Mutating an antibody Fv against UPF0102 protein HY926_12545

The target is UPF0102 protein HY926_12545 from an Elusimicrobiota bacterium.

Target sequence: MSREAGAGRKEFRPPGTGGTSNAAGERAEREAEAFLRGRGMRILARNFRSRCGEIDLVAQDGETVVFVEVRSRSSDAFGSAQETVTAAKRRRIIRTALVYAQSRGLDAPLRFDVVAISPRGLEHIPGAFDGTGAAS

Starting Fv, numbered sequentially along each chain: VH: EVQLVESGGGLVQPGGSLRLSCAASGFTLRNSIMHWVRQAPGKGLEWVASIWVRFGVTSYADSVKGRFTISADTSKNTAYLQMNSLRAEDTAVYYCARLSFRGIRNYVVKVYWGQGTLVTVSS VL: DIQMTQSPSSLSASVGDRVTITCRASQSIHTYVAWYQQKPGKAPKLLIYSATNLQSGVPSRFSGSRSGTDFTLTISSLQPEDFATYYCQQSDLDDQTYTFGQGTKVEIK

Modelled complex:
């Protein structure tokens, strides 16, 4: 299943933590969606949920179905924009992708991307993780 | 032509171990969800374990959890069931299967079963 | 581990009879039900997928229906080749479980 604070800046909260964080998360997802469409991808689903997790965006990139985690942060000064999704969160995303793929009868190649959005802009990380660590 | 061929069954004492193999041909295992299903003599079908091969995501029936391990080797196009701490109630024909429970874009639900391999757990 | 409740466990019927077999599944957001036929010494054969869809090559006398968590397989006019055991099977995608019912043995009088 995704911190703070610069001086004088409104704090961004992760999705699902309160009312104000929902609006910021929705803007980030719309921005990510527009970016992916600009790259020629077709959006298949938004906010797909299962009992074990949620996928922010599902897109088609040619023959590949891409599961996209949208991350938003309030500062470029801390950590890498590419900081990896935790093992626990990767596991939840992959299990939810399994539900999506089974429910849609998909027999296509799958990929997991991250879109990171910060004050400096948007970074798209294709294939940010694969499923090799999800077994445990 | 799609084929699933199970092997590795046999007679084993309680507390023993066996490894079953399911060699697949006619499709690539890597993008499949594979299942083991067993049937005790004169009894019904019982789902045992599943694996989404590409990602190694596994699930198990409660009756085998902690004792059985499902796995796959994509370089050999083969799925496995490692069975440890075997009990008399594990006696069954073990099938491997590729099960699809929803139509795929090709308009045909793809369900394949092997012919099964017998496991007998007996003193 | 919860097995699907399937009934009856066996039945006898004559050629031409209407036969109904029922199963109860869990309440899950992403759940699917299939029906299988199995003859002695053979692997199971898929009849119905996603509760209501007839698999290619299966005679049209077989049908499936759903009402809430109750699922029904119907054989509208039983034929001699329909002697078999029938299983429902639930795919609960959230839990990644694929449980079978106990089976229904159909005997021809």
């Amino acid at each position: 299943m995704s911190r703070e604070a610069g001086a004088g800046r409104k704090e961004f909260r992760p999705p699902g933590t309160g009312g104000t964080s929902n609006a910021a998360g929705e803007r980030a997802e719309r921005e990510a969606e527009a970016f992916l469409r600009g790259r020629g991808m077709r959006i298949l689903a938004r906010n797909f949920r299962s009992r074990c997790g949620e996928i922010d965006l599902v897109a088609q990139d040619g023959e590949t179905v891409v599961f996209v985690e949208v991350r938003s942060r309030s500062s470029d000064a801390f950590g890498s924009a590419q900081e990896t999704v935790t093992a626990a969160k990767r596991r939840r995303i992959i299990r939810t992708a399994l539900v999506y793929a089974q429910s849609r009868g998909l027999d296509a190649p799958l990929r997991f991307d991250v879109v990171a959005i910060s004050p400096r802009g948007l970074e798209h990380i294709p294939g940010a993780f694969d499923g090799t660590g999800a077994a445990s | 032509e799609v084929q699933l061929v199970e092997s590795g069954g046999g007679l084993v004492q309680p507390g023993g171990s066996l490894r079953l193999s399911c060699a697949a041909s006619g499709f690539t295992l890597r993008n499949s969800i594979m299942h083991w299903v067993r049937q005790a003599p004169g009894k019904g079908l019982e789902w045992v374990a599943s694996i989404w091969v590409r990602f190694g995501v596994t699930s198990y029936a409660d009756s085998v959890k902690g004792r059985f391990t499902i796995s796959a080797d994509t370089s050999k196009n083969t799925a496995y069931l490692q069975m440890n701490s075997l009990r008399a109630e594990d006696t069954a024909v073990y099938y491997c299967a590729r099960l699809s429970f929803r139509g795929i874009r090709n308009y045909v639900v793809k369900v394949y079963w092997g012919q099964g391999t017998l496991v007998t757990v007996s003193s | 581990d919860i097995q699907m409740t399937q009934s009856p466990s066996s039945l006898s019927a004559s050629v031409g009879d209407r036969v109904t077999i029922t199963c109860r599944a869990s309440q899950s957001i992403h759940t699917y039900v299939a029906w299988y036929q199995q003859k002695p010494g053979k692997a199971p054969k898929l009849l119905i997928y996603s509760a209501t869809n007839l698999q290619s090559g299966v005679p049209s006398r077989f049908s499936g229906s759903r009402s809430g968590t109750d699922f029904t397989l119907t054989i509208s006019s039983l034929q001699p080749e329909d002697f078999a055991t029938y299983y429902c099977q639930q795919s609960d995608l959230d839990d990644q479980t694929y449980t079978f019912g106990q089976g229904t043995k159909v005997e021809i009088k």

All structures and binding effects here were predicted by computer, not measured.

1. The first variant combined VH G56V/G103Y with VL H30I/D94Q. VH G56 grazed target A135 and VH G103 had no steady contact. VL H30 packed on target F48, S50 and V99 and hydrogen-bonded to the R49 backbone, while VL D94 lay against target R51 and bonded to its backbone. The predicted grip loosened greatly, and no reliable pose emerged. Losing two polar contacts or crowding the glycine sites could each have been responsible.

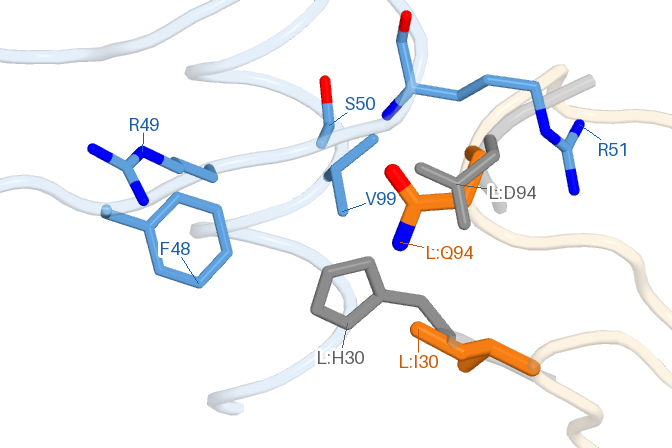
VL D94Q/H30I laid onto the parent's pose near target F48, R49, S50, R51 and V99, with old side chains gray, new ones orange and target residues blue. Throughout, dashed lines are the polar contacts of just the one model drawn; the description keeps to bonds found in a majority of the models.

2. Next came VH W52F/R105W with VL S28W/L93M. VH W52 covered target I94, A97, L98 and L110, and VH R105 had no steady partner. VL S28 hydrogen-bonded to target R51, and VL L93 rested on target V99, Q102 and S103. The predicted interface was about as good as the parent's, so the parent stayed. In a shifted pose, VH F52 kept target I94 and L98, while VH W105 reached D107 and L110. VL W28 bonded to target R51 through its own backbone, and VL M93 met L98 and Q102. Gains and losses probably cancelled.

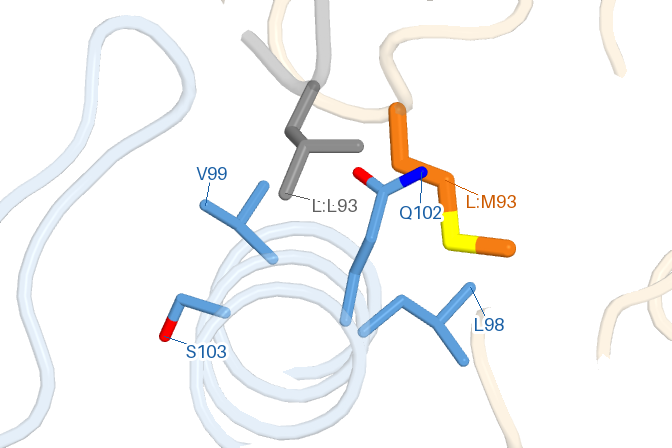
VL L93M beside target L98, V99, Q102 and S103.

3. This variant carried VH R102K/G103L and VL L93R/Y98R. VH R102 touched target S103 and bonded to its backbone, next to the unengaged VH G103. VL L93 lay on target V99, Q102 and S103, and VL Y98 hydrogen-bonded to Q102. For predicted binding, the set was very harmful, leaving no trustworthy pose. Two new arginines may have suited this largely uncharged stretch of helix poorly.

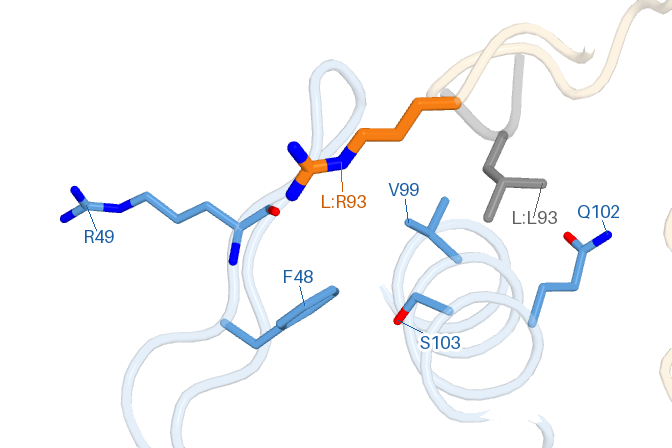
VL L93R laid onto the parent's pose, with target F48, R49, V99, Q102 and S103.

4. VH W52G removed the ring that covered target I94, A97, L98 and L110. This was expected to weaken binding severely, and the complex could not be placed with confidence. As a lone mutation, it suggested that covering this hydrophobic patch was central to the interface.

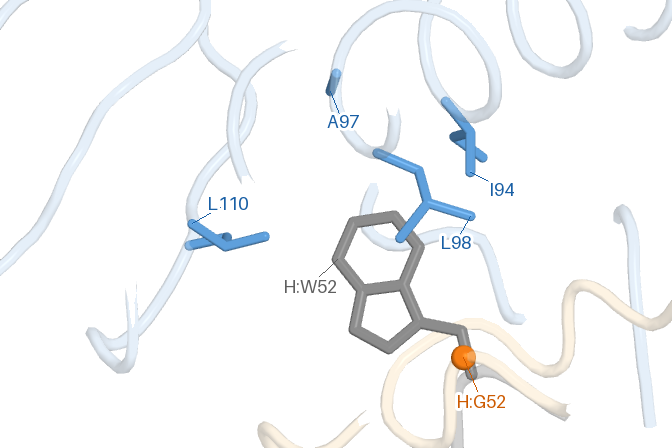
VH W52G at target I94, A97, L98 and L110.

5. VH T58I/G103F was paired with VL Y32S/Y98G. VH T58 brushed target R95 and VH G103 had no steady contact, while VL Y32 packed on target S103 and VL Y98 bonded to Q102. The modelled grip became far looser, with no dependable pose. Both tyrosine rings were gone. Like variants 1 and 3, this one also put bulk at VH G103, which may have needed glycine's flexibility, though that was never tested alone.

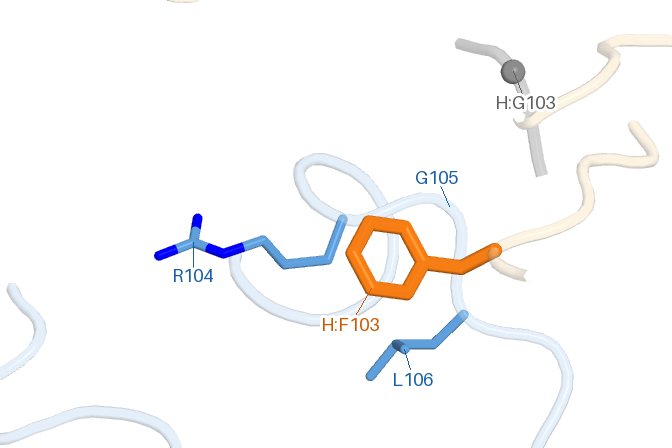
VH G103F laid onto the parent's pose, near target R104, G105 and L106.

6. Here VH R105K joined VL S28K/Y32L/D92Y. VH R105 had no steady partner, VL S28 bonded to target R51, VL D92 grazed that arginine, and VL Y32 touched target S103. The predicted interface was far poorer than the parent's, and the pose was unresolved. Adding a lysine and removing an aspartate near target R51 plausibly made the local charge unfavorable.

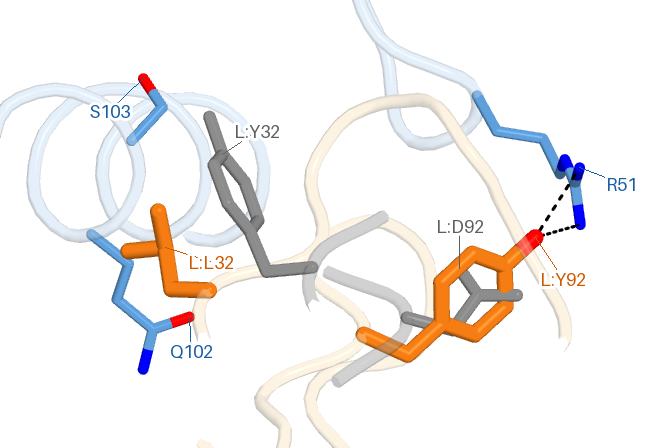
VL Y32L/D92Y with target R51, Q102 and S103.

7. VH R54Q replaced an arginine that hydrogen-bonded to the target L110 backbone. It was beneficial for predicted binding, and this variant became the parent. VH Q54 only skimmed target L110. VH R102 traded its bond to target S103 for a backbone-to-backbone bond with G105, and VH F55 left target I94. These contacts did not clearly explain the gain, although a neutral amide may have been easier to accommodate beside a hydrophobic patch.

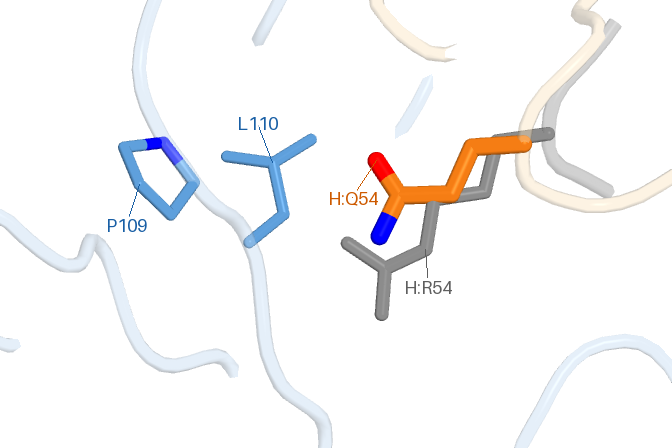
VH R54Q beside target P109 and L110.

8. VL H30Y enlarged a residue that, in the new parent, packed on target F48 and V99. It was expected to weaken binding. The pose shifted, and VL Y30 merely brushed target K10. The longer ring probably did not fit where histidine had sat.

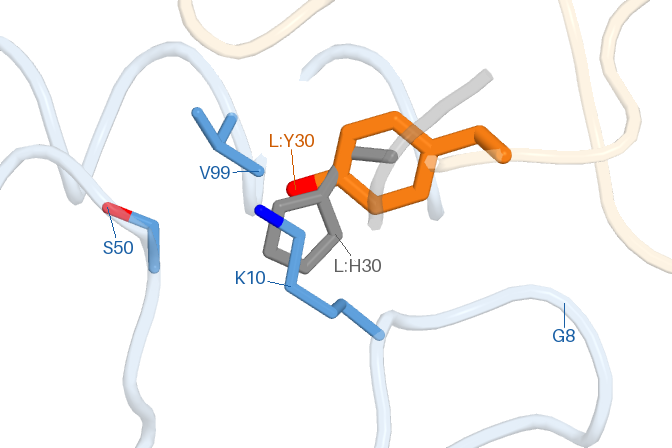
VL H30Y with the parent laid onto the new pose, near target G8, K10, S50 and V99.

9. VH F55L was combined with VL Y32T/L93I/D94W. VH F55 packed on target L110, F112 and G131. VL Y32 touched target S103, VL L93 lay on V99, Q102 and S103, and VL D94 engaged R51. The predicted grip slackened sharply, and no convincing pose remained. Replacing an acid with a bulky indole beside target R51 was one plausible cause among four.

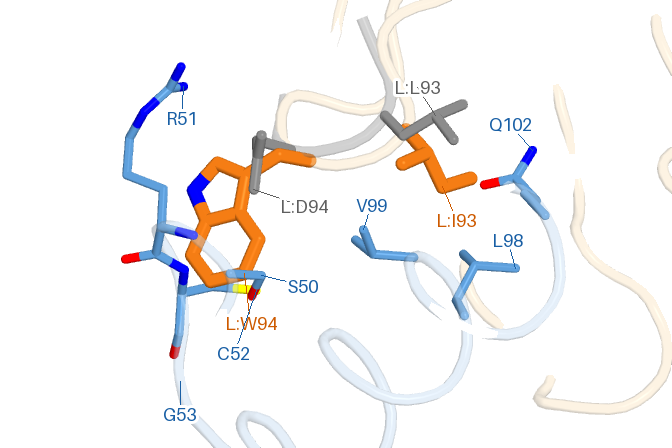
VL D94W/L93I laid onto the parent's pose, with target S50, R51, C52, G53, L98, V99 and Q102.

10. VH V57Y changed a valine in light contact with target I94, L98 and A134. The predicted interface was worse than the parent's. VH Y57 hydrogen-bonded to target R95 and packed on R95, L98 and S136, but VH R102 lost its backbone bond to target G105. The local gain may have come at the expense of CDR-H3's fit.

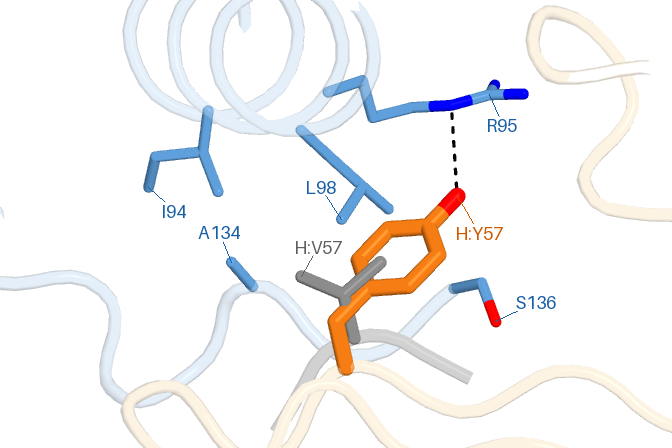
VH V57Y among target I94, R95, L98, A134 and S136.

11. VH V57Y returned, now in VH V57Y/I104D with VL Y32L/D94E. VH V57 grazed target I94, L98 and A134, and VH I104 packed on target R104 and L106. VL Y32 touched target S103, and VL D94 engaged R51. The combination benefited predicted binding and became the parent. VH Y57 bonded to target R95 and packed on R95, L98 and A134. VL E94 kept the target R51 contacts, added S50 and bonded to R95 through its own backbone. VH D104 had no steady partner and VL L32 only grazed target Q102, but VH N31 gained target D107 and VH Q54 settled onto P109 and L110. Since VH V57Y alone had been unfavorable, its companions evidently mattered, though none could be credited individually.

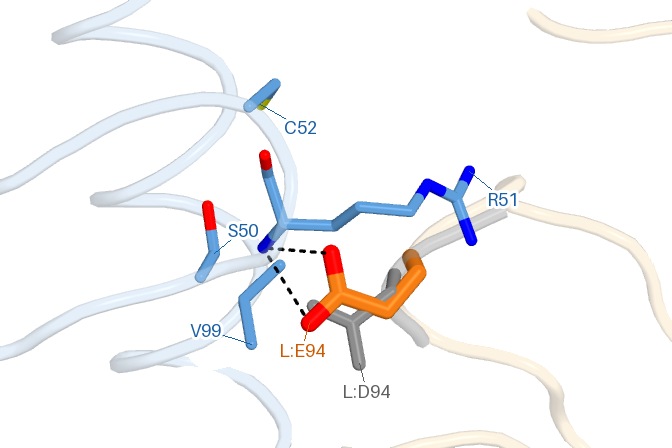
VL D94E with target S50, R51, C52 and V99.

12. VH W52L put a smaller aliphatic side chain in place of the ring on target I94, A97, L98 and L110. It was expected to weaken binding greatly. VH L52 reached only target L98, and VH N31 and K110 lost their packing on target D107. Hydrophobicity alone seemed insufficient without a broad ring.

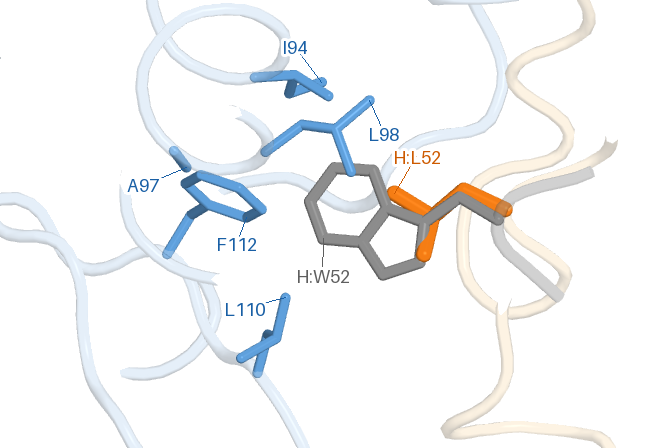
VH W52L with target I94, A97, L98, L110 and F112.

13. This variant was VH F55S/Y57L/F101Y with VL D95I. VH F55 covered target L110, F112 and G131, VH Y57 engaged R95, L98 and A134, and VH F101 grazed Q102. VL D95 formed a salt bridge with target R51. The modelled grip loosened greatly. VH S55 made only a backbone bond to target G131, VH L57 packed on I94 and R95 without a hydrogen bond, and VH Y101 still grazed Q102. VL I95 just brushed target R95. Lost aromatic packing and the missing salt bridge may both have contributed.

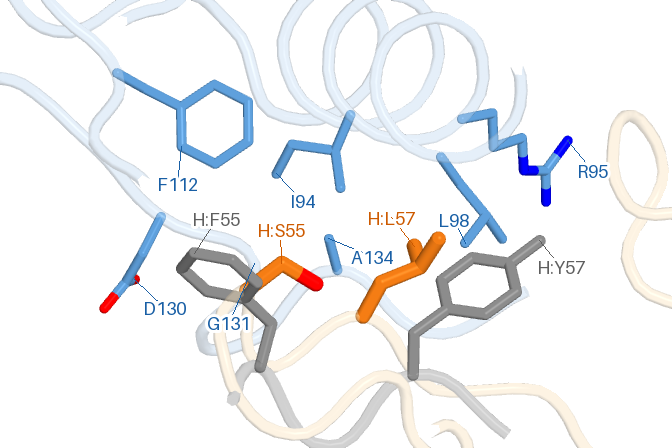
VH Y57L/F55S with target I94, R95, L98, F112, D130, G131 and A134.

14. VH Q54V/G56M/S100Q came with VL D95Y. VH Q54 packed on target P109 and L110 and bonded to the L110 backbone. VH G56 and S100 grazed target A135 and G105 respectively, and VL D95 paired with target R51. The predicted interface was much worse than the parent's. VH V54 kept only packing on target L110, VH M56 skimmed G131 and T132, and VH Q100 had no steady partner. VL Y95 lay on target R51 without pairing its charge, and VH K110 lost its salt bridge to target D107. New packing elsewhere apparently could not replace these polar contacts.

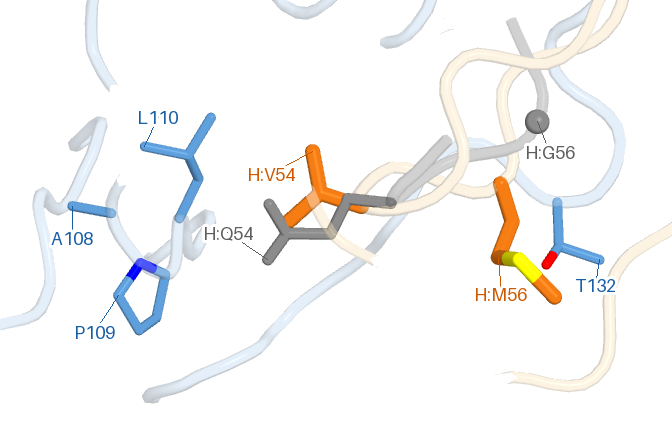
VH Q54V/G56M with target A108, P109, L110 and T132.

15. VH W52F/F55V/R98S/S100G changed the two rings on the target patch around L110, an arginine paired with target D107, and a serine grazing target G105. For predicted binding, the set was roughly inconsequential, and the parent stayed. The pose shifted, with VH F52 on target L98, A101 and L110, and VH V55 on F112. VH S98 and G100 had no steady contacts, and both salt bridges to target D107 disappeared. A new bond from VH Q54 to the target A108 backbone may have helped, but the contacts did not fully explain the tie.

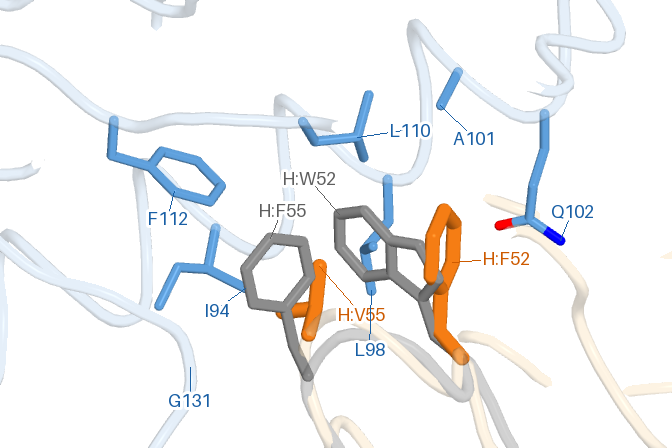
VH F55V/W52F with target I94, L98, A101, Q102, L110, F112 and G131.

The best design was variant 11, carrying VH R54Q/V57Y/I104D and VL Y32L/D94E. It was predicted to bind better than the starting Fv, and its interface was modelled with moderate confidence.

Final sequence: VH: EVQLVESGGGLVQPGGSLRLSCAASGFTLRNSIMHWVRQAPGKGLEWVASIWVQFGYTSYADSVKGRFTISADTSKNTAYLQMNSLRAEDTAVYYCARLSFRGDRNYVVKVYWGQGTLVTVSS VL: DIQMTQSPSSLSASVGDRVTITCRASQSIHTLVAWYQQKPGKAPKLLIYSATNLQSGVPSRFSGSRSGTDFTLTISSLQPEDFATYYCQQSDLEDQTYTFGQGTKVEIK

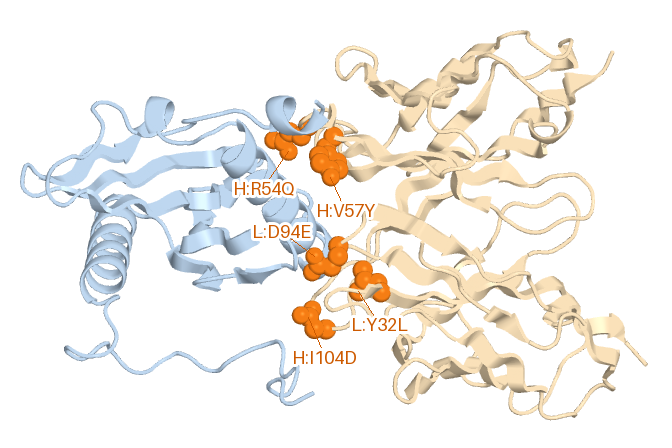
The final complex, with the target pale blue, the binder pale orange and side chains that differ from the start as orange spheres.

The predictions favored an aromatic ring at VH 52 over the target's I94/A97/L98/L110 patch. Tryptophan served, phenylalanine was tolerated in combinations, and glycine and leucine were strongly disfavored. Nearby, they preferred glutamine to arginine at VH 54, and favored tyrosine at VH 57 only alongside other mutations. VH F55 covered target L110 and F112, though valine was tolerated in one combination.

On the light chain, the predictions favored histidine over tyrosine at VL 30. The best design also had acids at VL 94 and 95 beside target R51, leucine at VL 93 on the target helix, and hydrogen bonds from VL Q96 and Y98 to target Q102. Its salt bridges from VH R98 and K110 to target D107 appeared dispensable in a shifted pose. On the weaker evidence of combined mutations, the predictions argued against bulk at VH G56 or G103, new positive charge near target R51 or Q102, and loss of the acids beside R51.